The target is a GST N-terminal domain-containing protein.

Target sequence: MLELFQTEWCPGSRRIRQRLTELGLDYLNHQVPVEREQRTLLFGLTGSDTVPTLLLEDGSALVGEEEILAYLERHYDESEQADAHRAKAAKARRRYLEEECGCSPLLTH

Starting nanobody, numbered sequentially along its chain: QLQLVESGGGLVQAGGSLRLSCTASGSSQLAGWFRQGPGKEREFVASISPSGGSTYYADSVKGRFTISRDNAKNTLYLQMNSLKSEDTAVYYCAASQILSPKRLKIHWGKGTRVTVSS

Structure prediction before any mutation:
């Protein structure tokens, strides 16, 4: 199982989460503290507080968005579902924009 | 080759104490402690910054366990006090081997068994 150390607010983390989805890869998501000085496990494992960090199944860790993307592009082909995942995201975005225009079918409960 | 030598495990009664040690050969950086109980997944226990200035603990061990390091000896310690039966596990240390500036290999020790009897 791939393991991703990341935060909600990090643009690099978001890019990696989206890329893993496009490649059809499952992963364990580790939320690290927002406070960089509290990322003690990450410091202990990698010598840095950098997110995103990807832990591979063979025990290797890739530190930083650029290193992770380079690895993913070299080692995985897009899944047969990649176009479907991109289409779902585009459809969801259009629906979200329409609902912000006051057309939302709100949940009844 | 990188070698991690854990020691200090054993049988202890509930309420007792043990001190675990982990020594790494070579230039790898010791990271922290994990454990795996019977029929459970491996879980994080404690970690410490390379300088020793910052520590982090799993909630289940806060106030009972203390991690420390001696960088001159390349050794990591886990002082375990007020032991409970739930602490029964094989304890592993972890170390990093730098492969390149942005890539590293995480190594695990073979583990040291801690059994807490009631």

All structures and outcomes here are computed predictions about the interface, not measurements.

## Variant 1

The binder's Lys102 makes a backbone hydrogen bond with target Val63 and rests against Glu67, while its Lys105 bonds to the backbone of target Asp58. What happens with Lys102 to Asp plus Lys105 to Arg?

Predicted affinity holds steady, and neither edit is kept. Asp102 retains both contacts, and Arg105 forms a salt bridge with target Asp58 and a hydrogen bond to Ser60. The edits may be individually neutral or may offset each other.

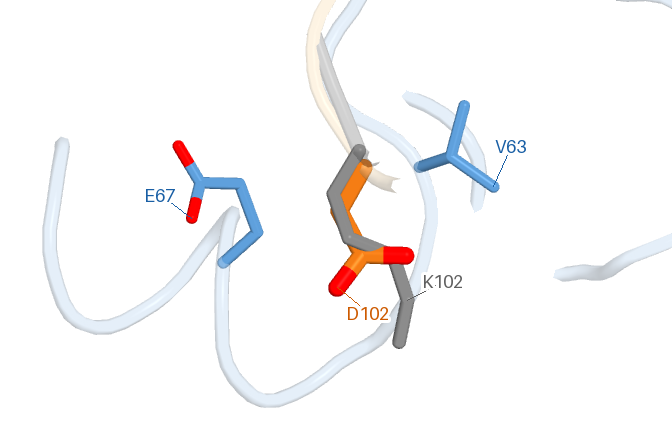
Lys102 to Asp beside target Val63 and Glu67, with the old side chain gray, the new one orange and target residues blue. In every panel, a dashed line is a polar contact in that particular model; the description keeps to bonds found in a majority of the models.

## Variant 2

The binder's Ser54 has no lasting contact with the target. What does Ser54 to His do?

No change in affinity is expected, so Ser stays. The larger ring finds no partner either.

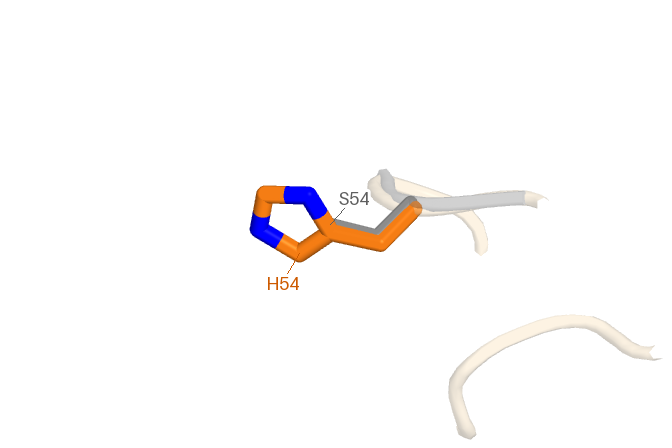
Ser54 to His, with the old binder overlaid on the new pose and no target residue nearby.

## Variant 3

The binder's Ser96 hydrogen-bonds to the backbone of Leu45, in a target helix. How does Ser96 to Asp fare?

Predicted affinity falls, and the edit is dropped. The complex cannot be modelled reliably, but a carboxylate probably makes a poor substitute for a neutral hydroxyl that can donate a hydrogen bond.

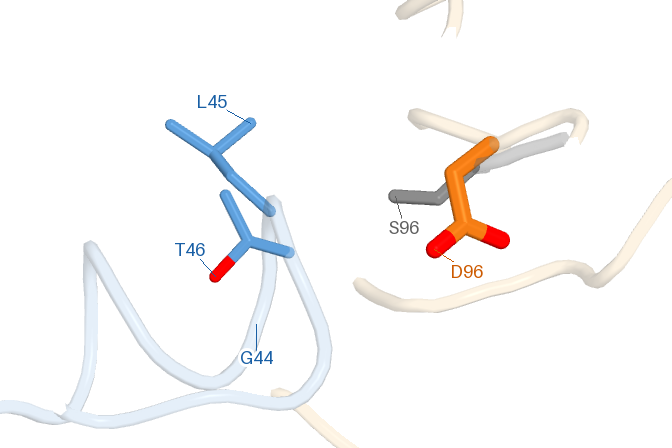
Ser96 to Asp near target Gly44, Leu45 and Thr46.

## Variant 4

The binder's Thr55 does not steadily touch the target. Does Thr55 to Glu matter?

Expected affinity is about the same, and Thr remains. Glu55 also lacks a partner, so its charge presumably has little to act on.

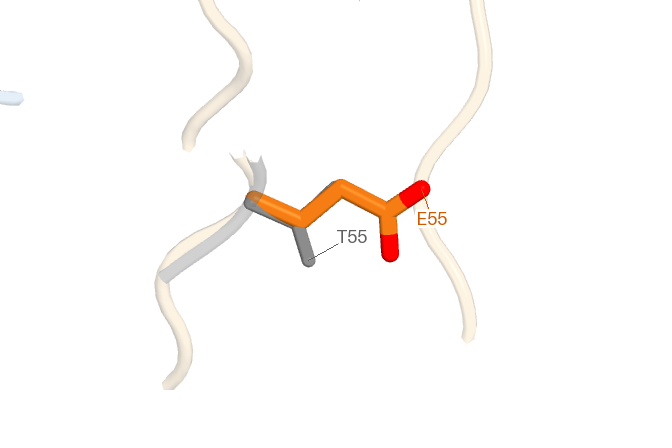
Thr55 to Glu, with the old binder overlaid and no target residue in range.

## Variant 5

What if the binder's Ser96, bonded to the backbone of target Leu45, receives the edit Ser96 to Met?

The result is a predicted loss, and Ser stays. No dependable structure emerges, though Met lacks the hydroxyl and may be too long to fit against the helix.

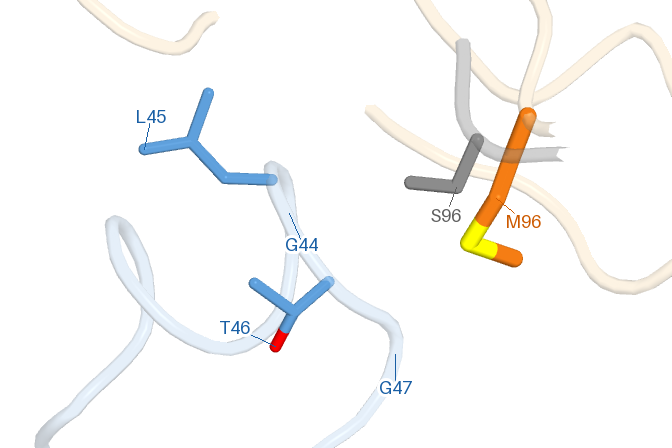
Ser96 to Met near target Gly44, Leu45, Thr46 and Gly47.

## Variant 6

The binder's Gln29 only grazes target Gly47. What follows from Gln29 to Asn?

Predicted affinity hardly moves, and the edit is set aside. The shorter amide has no steady contact, and the bond from binder Ser96 to target Leu45 disappears. The contacts do not explain why that carries no apparent cost.

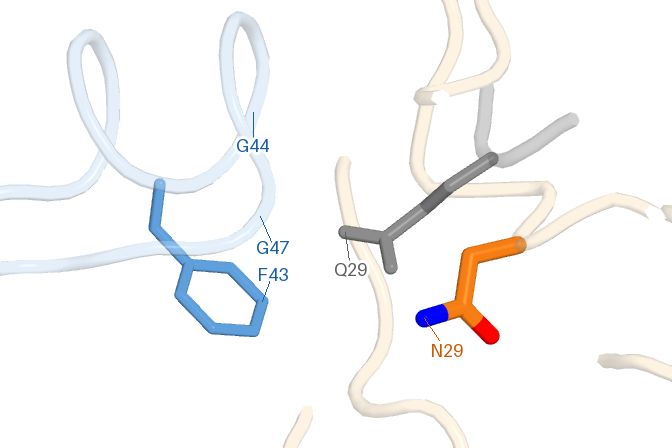
Gln29 to Asn near target Phe43, Gly44 and Gly47.

## Variant 7

The binder's Ile48 has no regular target partner. What is the effect of Ile48 to Leu?

The prediction is unchanged affinity, so Ile stays. Leu48 makes no contact itself, but binder Ser47 now meets target Phe43, and binder Arg103 approaches the similarly charged target Arg74. These effects may be small or may cancel.

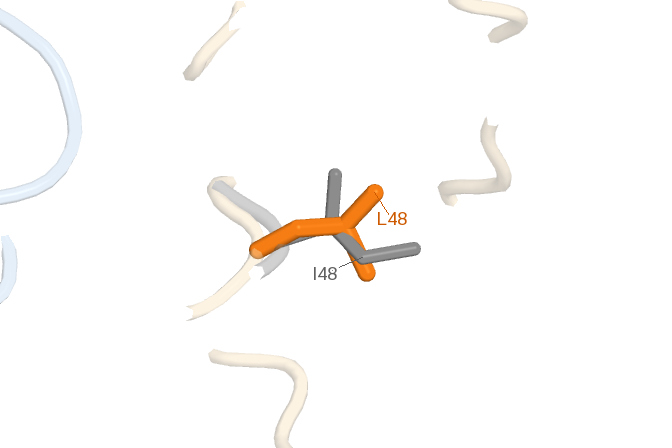
Ile48 to Leu, with the old binder overlaid and no target residue nearby.

## Variant 8

The binder's Pro50 makes no consistent target contact. How does Pro50 to Met compare?

It leaves predicted affinity level and is not adopted. Despite its reach and flexibility, Met50 does not settle on the target.

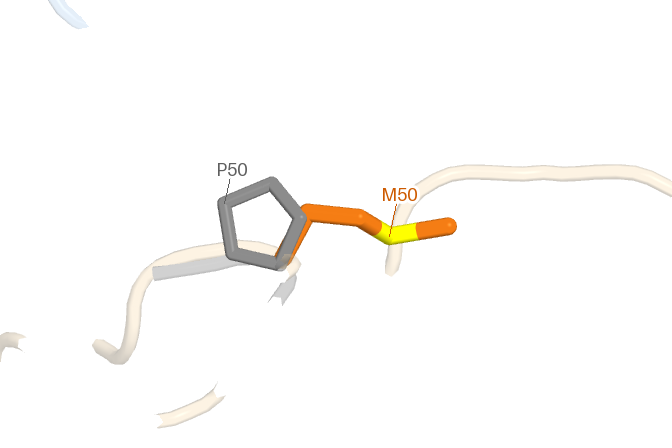
Pro50 to Met, with the old binder overlaid and no target residue close enough to draw.

## Variant 9

The binder's Lys102 pairs its backbone with target Val63 and leans on Glu67. What comes of Lys102 to Ile?

This edit is expected to reduce affinity and is discarded. The binding geometry is uncertain, but Ile branches right beside the backbone and might hinder pairing with the target strand.

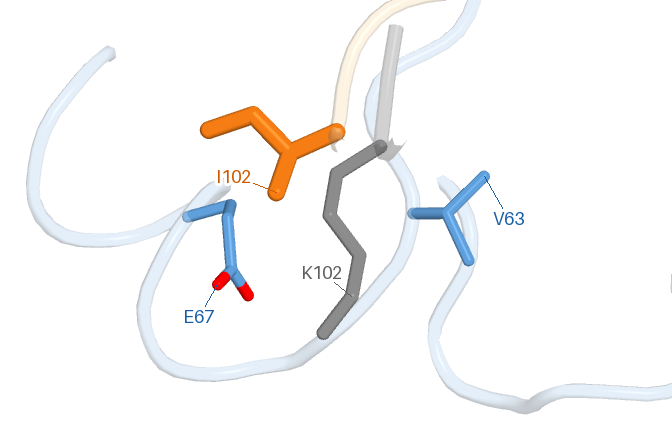
Lys102 to Ile beside target Val63 and Glu67.

## Variant 10

Neither Ser49 nor Thr55 of the binder steadily engages the target. What do Ser49 to Thr and Thr55 to Arg do together?

No gain or loss is predicted, and neither is kept. Both new side chains stay free of the target, which probably explains why position 55 accepts either charge.

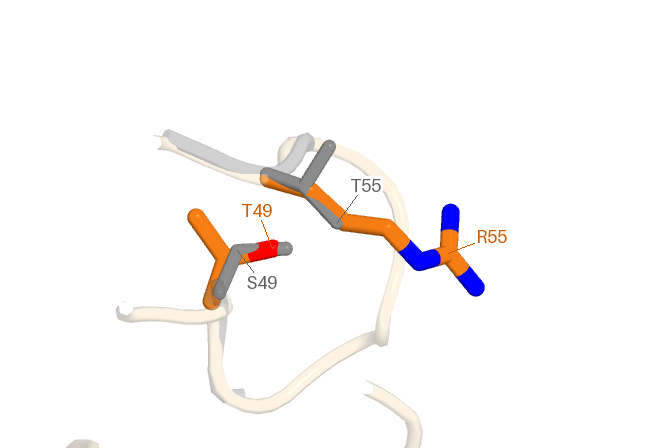
Ser49 to Thr and Thr55 to Arg, with the old binder overlaid and no target residue nearby.

## Variant 11

The binder's Arg103 lies against target Leu62, while its Ile106 touches target Leu45 and pairs backbones with Gly59. What about Arg103 to Gln with Ile106 to Val?

Predicted affinity drops, so both are rejected. There is no trustworthy structure to inspect. Val may fill the space beside Leu45 less fully, but the loss cannot be assigned to either edit alone.

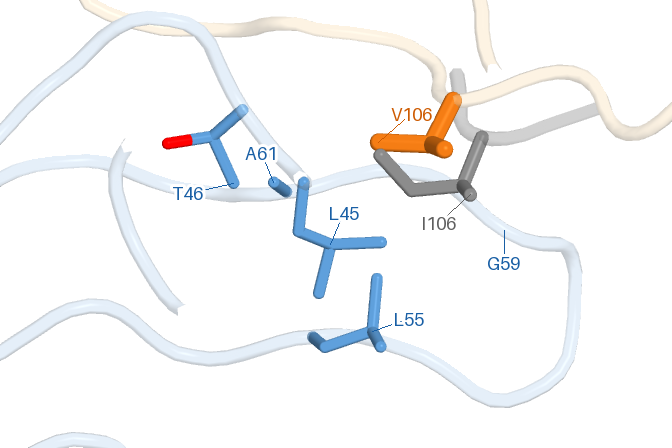
Ile106 to Val among target Leu45, Thr46, Leu55, Gly59 and Ala61.

## Variant 12

The binder's Lys102 contacts target Val63 and Glu67. How does the design respond to Lys102 to Tyr?

Affinity is expected to stay much the same, and Lys remains. Tyr102 preserves the backbone bond and the contact with Glu67, suggesting that backbone pairing matters more here than charge or size.

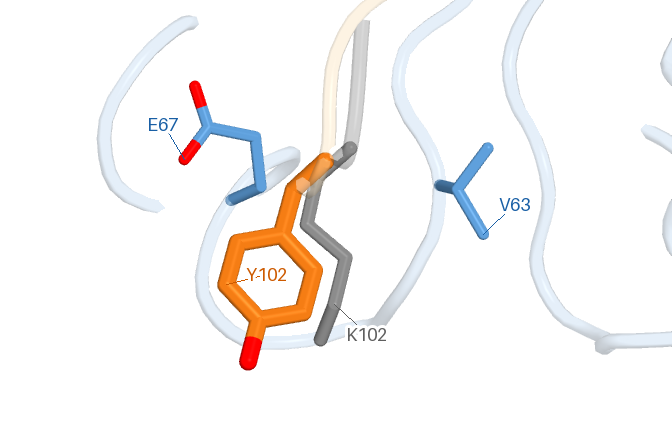
Lys102 to Tyr beside target Val63 and Glu67.

## Variant 13

The binder's Gln29 brushes Gly47 in a target loop. What does Gln29 to Asp bring?

It brings a large predicted gain and becomes the best design so far. Asp29 has no steady target contact, yet binder Leu30 now meets target Thr46, binder Lys105 meets Gly59, and binder Ile106 meets Ala61. Since the similarly sized Asn makes no difference, the negative charge may help reposition the binder's loop, though no direct contact explains the gain.

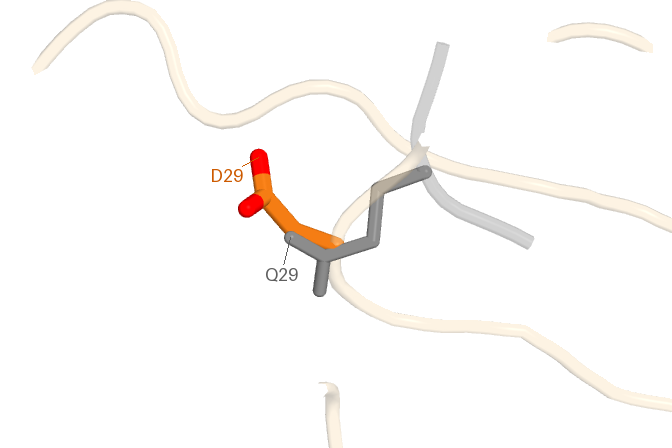
Gln29 to Asp, with the old binder overlaid and no target residue in range.

## Variant 14

With Asp29 in place, binder Lys102 contacts target Val63 and Glu67, while binder Arg103 rests on target Leu62, near the positive Arg74. What follows from Lys102 to Asn plus Arg103 to Ile?

Predicted affinity rises, and both edits join the best design so far. Asn102 keeps the old contacts, and Ile103 lies against target Leu62 and Glu67. Nonpolar packing and relief of charge repulsion are plausible reasons, but this variant does not separate the edits.

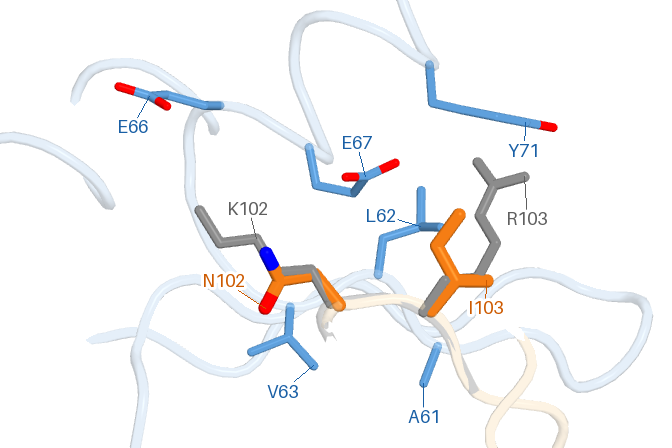
Lys102 to Asn and Arg103 to Ile near target Leu62, Val63 and Glu67.

## Variant 15

The binder's Ile106 sits against target Leu45 and Ala61 and shares a backbone hydrogen bond with Gly59. How does Ile106 to Gln fare?

Predicted affinity falls sharply, so Ile stays. Gln106 bonds to the backbones of target Gly44 and Leu45 and touches Leu45 and Thr46, but gives up the Gly59 pairing.

The binder shifts, and its Pro50, Tyr56 and Asn102 gain contacts with target Phe43, Thr40 and Val63, respectively. Its Leu30, Phe34 and Ser96 lose theirs with target Thr46, Leu41 and Leu45. Satisfying the polar amide seems to pull the interface out of alignment.

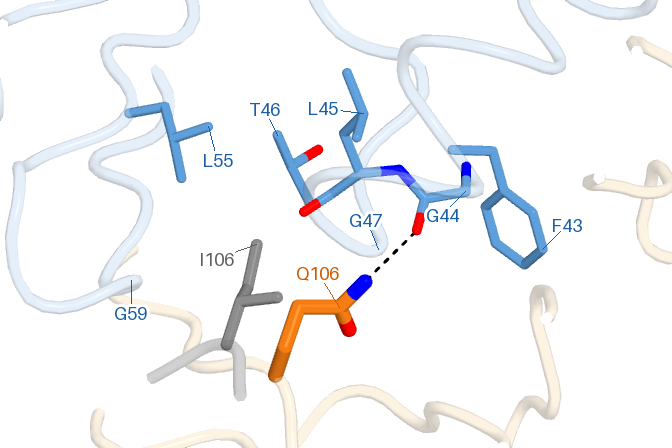
Ile106 to Gln near target Gly44, Leu45, Thr46 and Gly59.

## Variant 16

At the same spot, where binder Ile106 meets target Leu45, Ala61 and Gly59, what does Ile106 to Thr do?

A large loss is predicted, and the edit is dropped. The binder cannot be placed with confidence. Thr shares Ile's branching but is probably too small and polar for this hydrophobic patch.

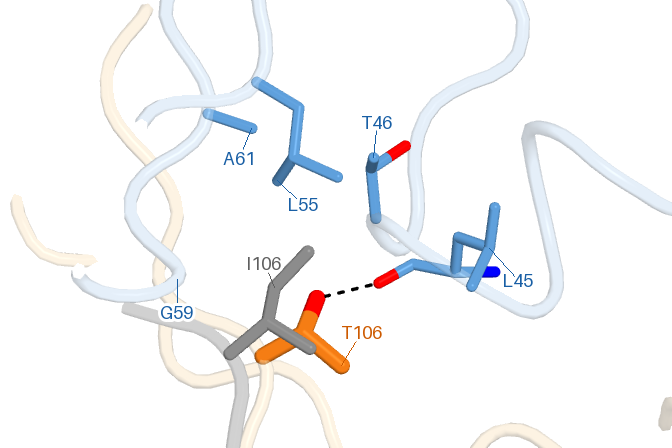
Ile106 to Thr among target Leu45, Thr46, Leu55, Gly59 and Ala61.

## Variant 17

The binder's Ser96 still bonds to the backbone of target Leu45. What is the effect of Ser96 to Thr?

It is expected to enhance affinity and enters the best design so far. Thr96 keeps the bond, and binder Leu104 gains contact with target Val63. Unlike Asp or Met, Thr preserves the hydroxyl, and its extra methyl may steady the local structure.

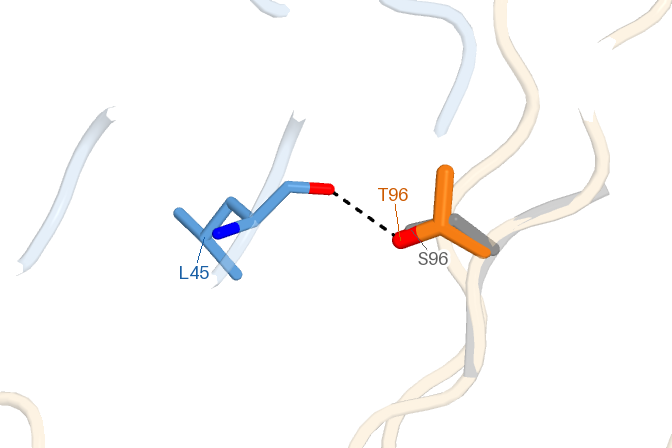
Ser96 to Thr beside target Leu45.

## Variant 18

The binder's Ile103 touches target Leu62 and Glu67, and its Ile106 engages target Leu45, Ala61 and Gly59. What happens with Ile103 to Phe plus Ile106 to Lys?

Together they lower predicted affinity, and neither is kept. Phe103 rests on target Ser60 and Leu62. Lys106 bonds to target Leu45 and Ser60 and touches Gly59, without Ile's hydrophobic contacts or Gly59 backbone pairing.

Binder Lys105 gains a salt bridge with target Asp58, and binder Asn102 trades packing against target Val63 for another hydrogen bond. Binder Phe34 and Thr96 lose hold of target Leu41 and Leu45. The new polar contacts apparently fail to repay these losses, though neither edit can be blamed alone.

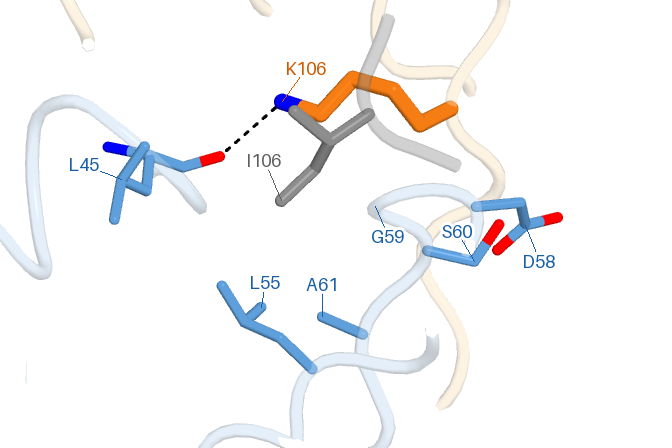
Ile106 to Lys near target Leu45, Asp58, Gly59, Ser60 and Ala61.

## Variant 19

The binder's Ile103 lies against target Leu62 and Glu67. What comes of Ile103 to Arg, which restores the starting residue?

Predicted affinity falls, so Ile remains. Arg103 keeps both contacts and adds a salt bridge with Glu67, while binder Asn102 gains a bond to target Val63. However, Arg103 again sits near target Arg74, and repulsion plus the cost of shedding water may outweigh those additions. This supports a contribution from Ile103 to the earlier paired gain.

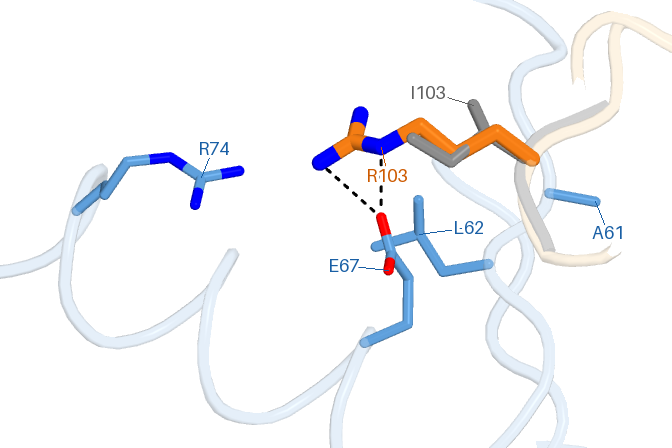
Ile103 to Arg near target Ala61, Leu62, Glu67 and Arg74.

## What the predictions favor

The best design overall carries Gln29 to Asp, Ser96 to Thr, Lys102 to Asn and Arg103 to Ile, for a large predicted gain in affinity over the start.

Final sequence: QLQLVESGGGLVQAGGSLRLSCTASGSSDLAGWFRQGPGKEREFVASISPSGGSTYYADSVKGRFTISRDNAKNTLYLQMNSLKSEDTAVYYCAATQILSPNILKIHWGKGTRVTVSS

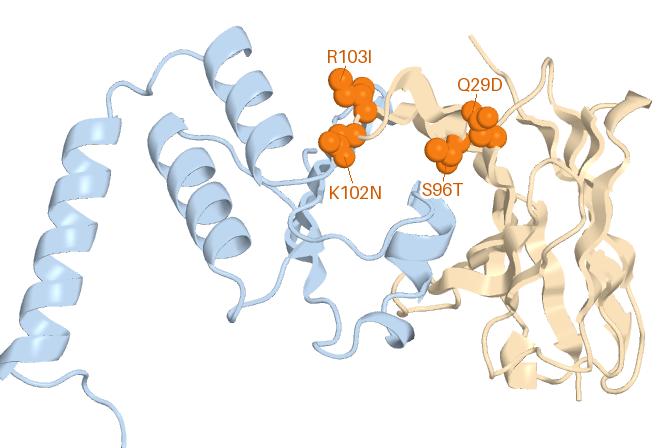
The final complex, with the target pale blue, the binder pale orange and side chains that differ from the start as orange spheres.

In this confidently modelled interface, binder Asn102, Leu104 and Ile106 pair backbones with Val63, Ala61 and Gly59 of a target strand. Binder Leu30, Phe34, Phe44, Tyr56 and Trp108 cover the target helix from Thr40 to Thr46, and binder Arg42 forms a salt bridge with target Glu3.

On the binder, the predictions favor hydrophobic Ile at 106, Ile over Arg at 103, and a small hydroxyl side chain at 96, preferably Thr. They also favor Asp at 29, which seems to act indirectly. Position 102 accepts several side chains, while the edits tried at 48 to 50, 54 and 55 make little difference. The choices to avoid are polar residues at 106, Asp or Met at 96, Ile at 102, and a positive charge beside target Arg74.